The target is a Streptomyces protein of the vicinal oxygen chelate (VOC) family. The site in question spans a set of beta strands, their neighboring loops and a helix near the C-terminus, and the binder is a nanobody.

Target sequence: MTILKTYARLWTDDLDHALPLLEQLTGEQPHLRLAFEKVGLAAIGDFLVIAGPAEERAKYGHASATVVVEDLDALQATLVAAEATITTPVTDGPTGRFLYARHADGAGVEYVEWNRQLVGRLIRA

Starting nanobody: QVQLQESGGGLVQAGGSLRLSCAASGTLVSFVTMGWYRQAPGKERELVAGINSGGRTNYADSVKGRFTISRDNAKNTVYLQMNSLKPEDTAVYYCAVALVYVSGSPPEPDYWGQGTQVTVSS

Predicted starting complex, target first:
């Protein structure tokens, strides 16, 4: 259940509109891009930018952070023991497995377990 | 599920041109990395041209200056314009999608089309 990376989420209609400022602020280029359902995502620095039509990206607006962990099953057990609600069960996605939780205090968070290849390239590189 | 349908292949004389089309469904071409690959008889499949979600393109050295990849987001379609064709361009051409792009890494396609034959006669 070790936390490997934490992203602050940002929402936009178009990645090309949002990324130039983030490139300037972080001094970096996006290290990860992916498509999921009807949104496109880009990770840059500690930001995860979620792009798409307003109605599509709004589906992701309830979670303020994306947290990458080593062991999603162990994390889920810890969340449940801490009285969090699992609002989206463990689901397969392009980078690995994910879930959404609402903590007992009301915070909404996406938790992701990246596949080993992606961890090797982006965390342990 | 992502589905890819290539079209536009055929027989053409050396020096000629063809435009290949790849119609996508189940994803938006603007959100993914799209690629054209080719496989000639007795050879391994090779990347010919790619376009990432940010619109940045890349090409194999053997086709630079002759081939152009582009996309039309409204039609959800990616194209490969092939000019100045040579007999060595003869191959089956495949459209491919990678859902994930990692900076500094070659794309790893998740979905492939069925392929379209391009034959360049001398």
């Amino acid at each position: 259940m070790t936390i490997l990376k934490t992203y602050a989420r940002l929402w936009t209609d178009d990645l090309d509109h949002a990324l130039p400022l983030l490139e300037q602020l972080t001094g970096e280029q996006p290290h990860l891009r992916l498509a999921f359902e009807k949104v496109g995502l880009a990770a840059i620095g500690d930001f995860l930018v979620i792009a798409g039509p307003a109605e599509e990206r709004a589906k992701y607006g309830h979670a303020s952070a994306t947290v990458v962990v080593e062991d999603l099953d162990a994390l889920q057990a810890t969340l449940v023991a801490a009285e969090a609600t699992i609002t989206t069960p463990v689901t397969d996605g392009p980078t690995g497995r994910f879930l959404y939780a609402r903590h007992a205090d009301g915070a909404g968070v996406e938790y992701v377990e990246w596949n080993r290849q992606l961890v090797g390239r982006l965390i342990r590189a | 599920q992502v589905q890819l349908q290539e079209s536009g292949g055929g027989l053409v004389q050396a020096g000629g041109s063809l435009r290949l089309s790849c119609a996508a469904s189940g994803t938006l071409v603007s959100f993914v990395t799209m690629g054209w690959y080719r496989q000639a008889p007795g050879k391994e499949r090779e990347l010919v041209a790619g376009i990432n979600s940010g619109g940045r393109t890349n090409y194999a050295d053997s086709v630079k200056g002759r081939f152009t990849i582009s996309r039309d987001n409204a039609k959800n379609t990616v194209y490969l314009q092939m000019n100045s064709l040579k007999p060595e361009d003869t191959a089956v051409y495949y459209c491919a999608v990678a859902l994930v792009y990692v900076s500094g890494s070659p794309p790893e396609p998740d979905y492939w089309g069925q392929g379209t034959q391009v034959t360049v006669s001398s």

All structures and outcomes here come from computational prediction, so real binding may differ. Residues are numbered sequentially along each chain, not by an antibody scheme.

At the start, the nanobody's CDR3 loop pairs with a target strand through backbone hydrogen bonds, from Leu99, Tyr101 and Ser103 to the target's Ala35, Arg33 and His31, respectively. In CDR1, Phe31 rests against the target's Lys38, Val39 and Gly40.

## Candidate 1: G54D

Predicted affinity following G54D, in CDR2, turns out higher. Glycine only grazes the target's Asp16 and Arg33, and aspartate only grazes Arg33. Elsewhere, the binder's Ser53 loses its hydrogen bond to Arg33, while Leu28 gains contact with the target's Lys38, and Phe31 with Ala51 and Gly52. The benefit may come from this snugger CDR1 fit or from placing a negative charge near arginine. Asp54 is carried forward.

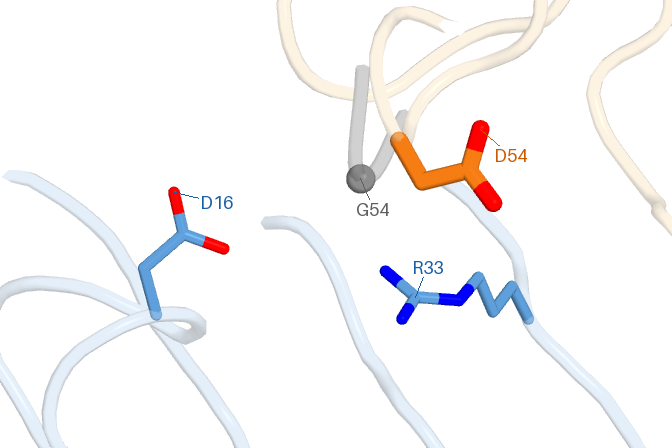
G54D near the target's Asp16 and Arg33, with the old residue in gray, the new one in orange and target residues in blue. Throughout, dashed lines are the polar contacts of just the one model drawn; the text goes by what most predictions agree on, which may be fewer bonds.

## Candidate 2: F31Y

F31Y, placed in the best design so far, leaves modelled binding about where it was. Tyrosine keeps the target's Val39 and Gly40 but gives up Lys38, Ala51 and Gly52, and the binder's Leu28 also leaves Lys38. New packing between the binder's Ser105 and the target's Arg121 may compensate. Phe31 stays.

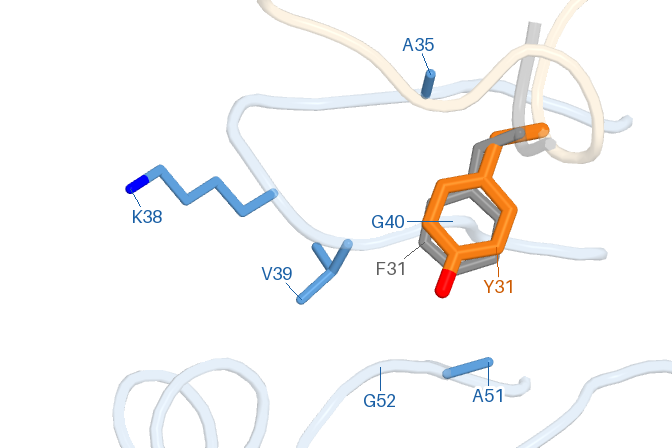
F31Y with the target's Ala35, Lys38, Val39, Gly40, Ala51 and Gly52.

## Candidate 3: L99W

Following L99W, the target is expected to be bound far worse than by the best design so far. This CDR3 leucine bonds to the backbone of the target's Ala35 and leans on Pro94. With tryptophan, the nanobody cannot be placed reliably on the target, perhaps because the double ring is too bulky to let the backbones pair. Leucine is retained.

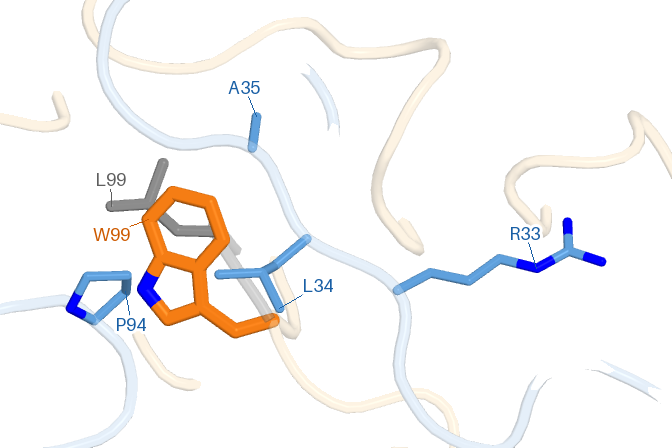
L99W with the target's Arg33, Leu34, Ala35 and Pro94.

## Candidate 4: Y101I

Computed affinity after Y101I, in CDR3, is essentially unchanged. Isoleucine loses tyrosine's packing against the target's Arg33 but preserves the backbone hydrogen bond to it, suggesting that the main chain matters more here than the ring. The mutation is not kept.

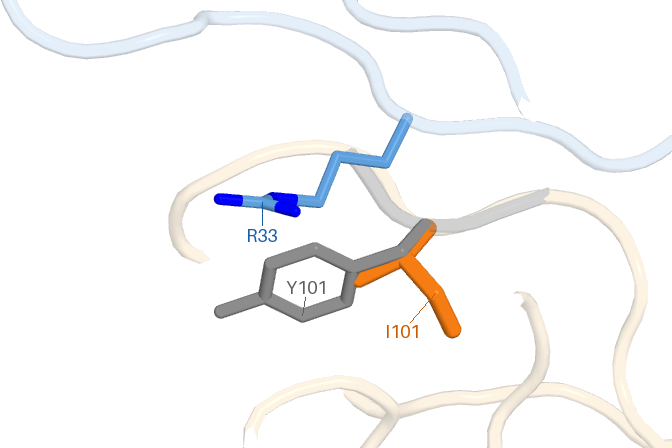
Y101I beside the target's Arg33.

## Candidate 5: L99Y

Placing L99Y in the best design so far shifts predicted binding unfavorably. The backbone bond to the target's Ala35 survives, but contact with Pro94 goes. CDR1 loosens too, with Leu28 losing the target's Lys38 and Phe31 losing Ala51 and Gly52. A long, rigid ring may nudge the nanobody out of position, and Leu99 stays.

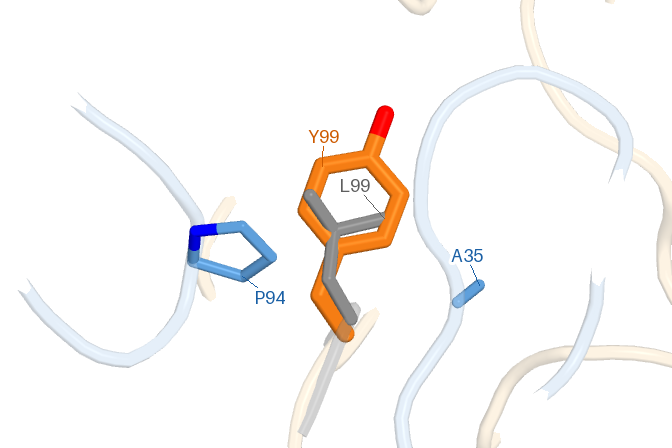
L99Y with the target's Ala35 and Pro94.

## Candidate 6: G26Y

With G26Y, the nanobody is predicted to bind about as well as the best design so far. Glycine and tyrosine alike only brush the target's Glu37, so this CDR1 position seems too peripheral for the added ring to count. Gly26 remains.

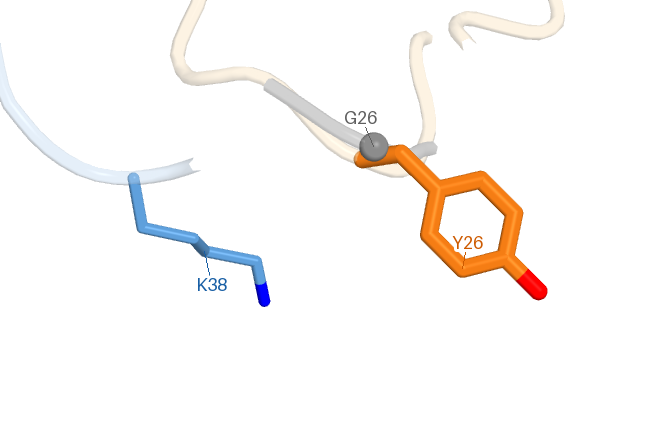
G26Y near the target's Lys38.

## Candidate 7: D54E

Modelled affinity following D54E comes out about the same. Where aspartate hardly reaches the target's Arg33, the longer glutamate lies against it and forms a salt bridge. The cost of ordering and desolvating a flexible side chain may cancel that gain. Asp54 stays.

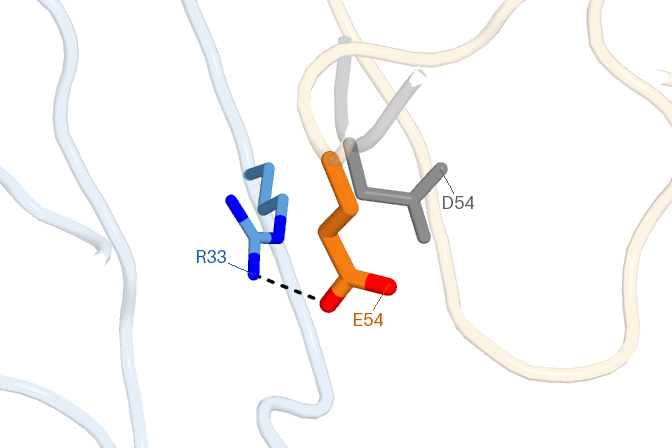
D54E beside the target's Arg33.

## Candidate 8: V102I

V102I leaves predicted binding close to that of the best design so far. This CDR3 valine touches Arg121 and Leu122 on the target's helix, whereas isoleucine touches Leu118 and Leu122. It looks like an even trade between similar greasy side chains, and Val102 is retained.

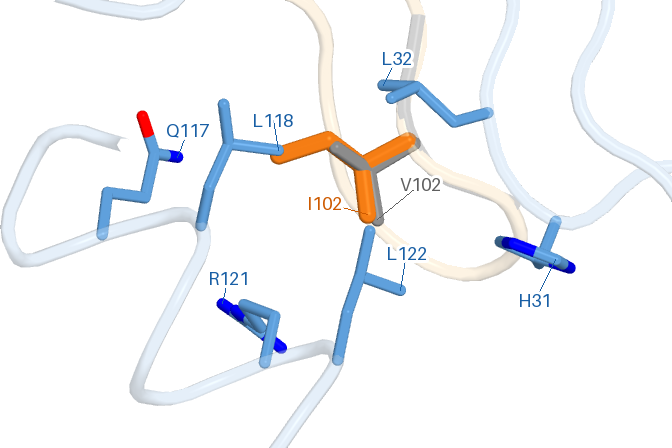
V102I with the target's His31, Leu32, Gln117, Leu118, Arg121 and Leu122.

## Candidate 9: Y101H

After Y101H, the target is expected to be bound about as well as by the best design so far. Like isoleucine, histidine keeps the backbone bond to the target's Arg33 and drops the packing, another sign that this side chain contributes little. Tyr101 stays.

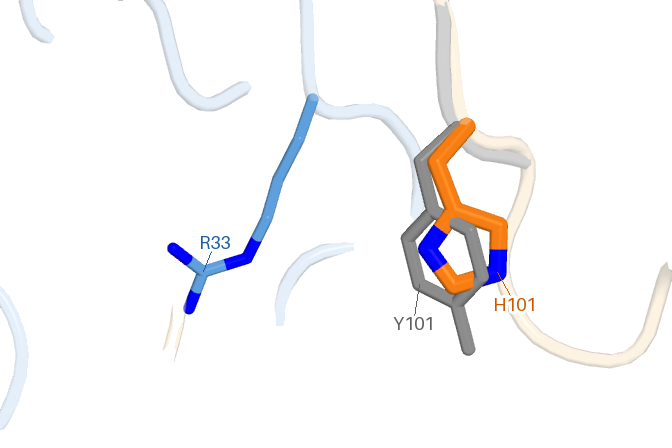
Y101H beside the target's Arg33.

## Candidate 10: S30R

Predicted affinity rises with S30R. Serine at this CDR1 position has no lasting contact with the target. Arginine reaches a target loop, forming a salt bridge with Asp14 and a hydrogen bond to the backbone of Asp13. Its length and positive charge appear well suited to this acidic patch. Arg30 joins Asp54 in the best design so far.

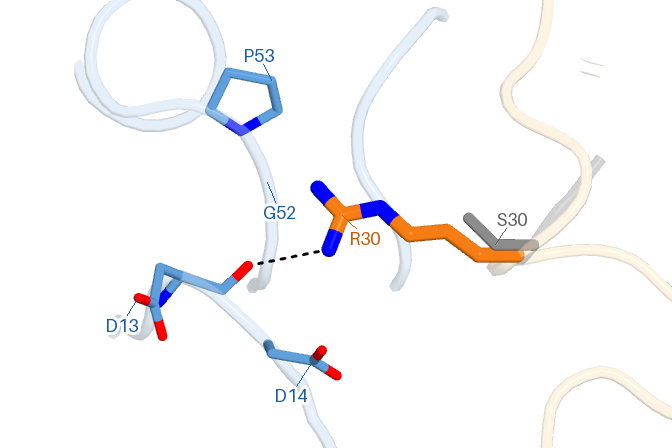
S30R with the target's Asp13, Asp14, Gly52 and Pro53.

## Candidate 11: F31L

F31L, introduced into the best design so far, weakens modelled binding. Phenylalanine now covers the target's Leu15, Lys38, Val39, Gly40, Ala51 and Gly52, of which leucine keeps only Val39 and Gly40. The binder's Leu28 also loses the target's Lys38 and Pro53, and Arg30 loses its bond to Asp13. Being hydrophobic is apparently not enough, and a flat ring may lie better over glycines, which leave the backbone exposed. Phe31 stays.

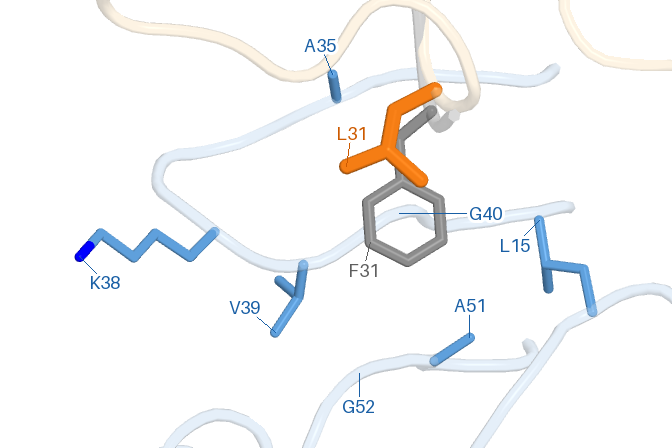
F31L with the target's Leu15, Ala35, Lys38, Val39, Gly40, Ala51 and Gly52.

## Candidate 12: F31P

Following F31P, the nanobody is predicted to bind far worse than the best design so far. Proline holds none of phenylalanine's contacts. The binder's Val29 instead settles against the target's Ala35, Lys38 and Val39, while Leu28 loses Pro53, Arg30 loses Asp13 and Leu99 loses Pro94. Removing the aromatic ring and constraining the backbone probably rearranges how CDR1 sits. The mutation is dropped.

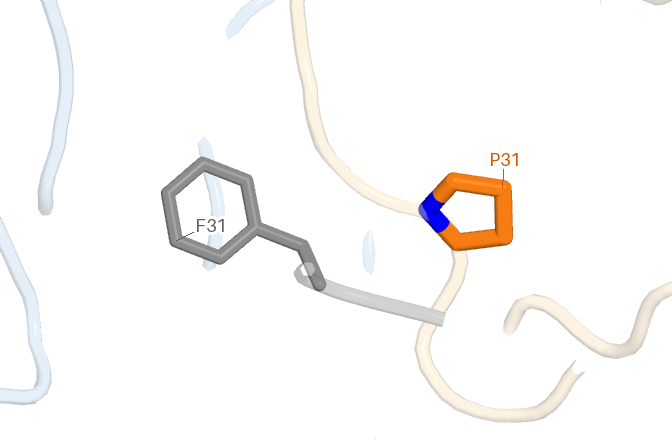
F31P, with the old binder laid onto the new pose and no target residue close enough to draw.

## Candidate 13: S103P

Computed affinity following S103P turns out higher. Proline has no amide hydrogen, and serine's backbone bond to the target's His31 disappears, though packing against His31 remains. The binder's Asp54 gains contact with the target's Arg33, while Val102 loses Leu122. These contacts do not clearly explain the gain; proline may stiffen CDR3 in a shape that fits. Pro103 is carried forward.

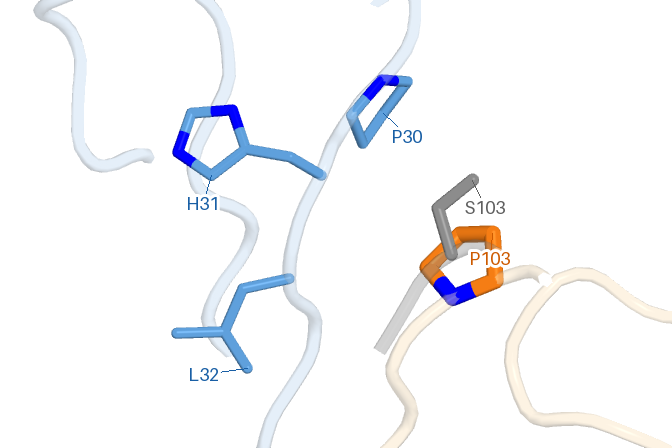
S103P with the target's Pro30, His31 and Leu32.

## Candidate 14: R30N

R30N, made in the best design so far, shifts predicted binding for the worse. Short, neutral asparagine loses the salt bridge to the target's Asp14 and finds no stable partner, while the binder's Phe31 trades the target's Leu15 for Lys38. As with serine, a lack of reach and charge is the likely cause. Arg30 stays.

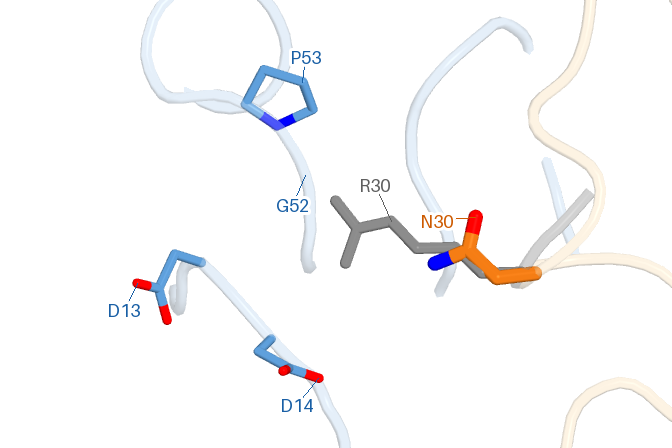
R30N with the target's Asp13, Asp14, Gly52 and Pro53.

## Candidate 15: F31W

With F31W, the target is expected to be bound less well than by the best design so far. Tryptophan keeps the target's Leu15, Val39, Gly40 and Ala51, loses Gly52, and adds contact with Asp14 and a hydrogen bond to the Lys38 backbone. The binder's Thr27 also bonds to the backbone of the target's Glu37. The contacts alone do not explain the decline, though the larger ring may fit with some strain. Phe31 is kept.

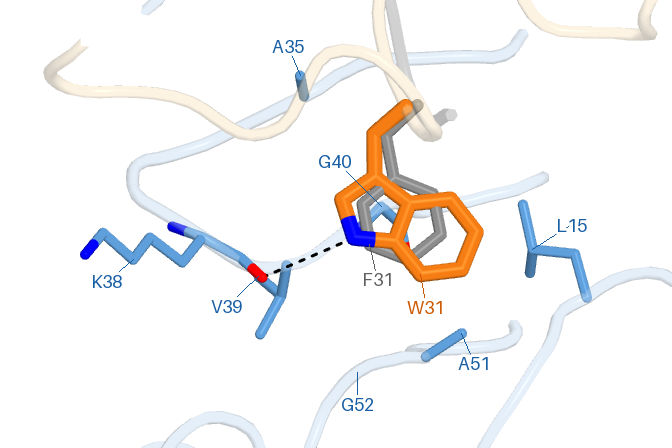
F31W with the target's Leu15, Ala35, Lys38, Val39, Gly40, Ala51 and Gly52.

## What this target wants

The best design overall carries S30R/G54D/S103P. It is predicted to bind far better than the starting nanobody, and its interface is modelled with confidence.

Final sequence: QVQLQESGGGLVQAGGSLRLSCAASGTLVRFVTMGWYRQAPGKERELVAGINSDGRTNYADSVKGRFTISRDNAKNTVYLQMNSLKPEDTAVYYCAVALVYVPGSPPEPDYWGQGTQVTVSS

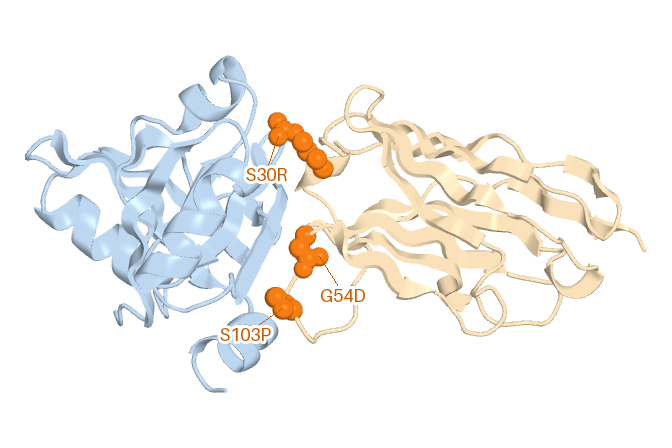
The final complex, with the target in pale blue, the binder in pale orange and the side chains of S30R/G54D/S103P as orange spheres.

In CDR1, the predictions favor phenylalanine at position 31, lying over the target's Leu15, Val39, Gly40, Ala51 and Gly52. Tyrosine is tolerated, leucine and tryptophan fare worse, and proline far worse. Next door at 30, they favor a long, positive side chain that reaches the target's Asp14 over a short, neutral one. In CDR2, either acidic residue suits position 54, near the target's Arg33.

In CDR3, the favored designs pair the backbone of positions 99 and 101 with the target's Ala35 and Arg33. Position 99 prefers leucine against the target's Pro94, and large aromatics are best avoided there, especially tryptophan. Proline is favored at 103, against the target's His31. Positions 26, 101 and 102 are indifferent to the substitutions tried. Across this site, the predictions favor side chains of fitting size and charge, and extra contacts alone do not guarantee a gain.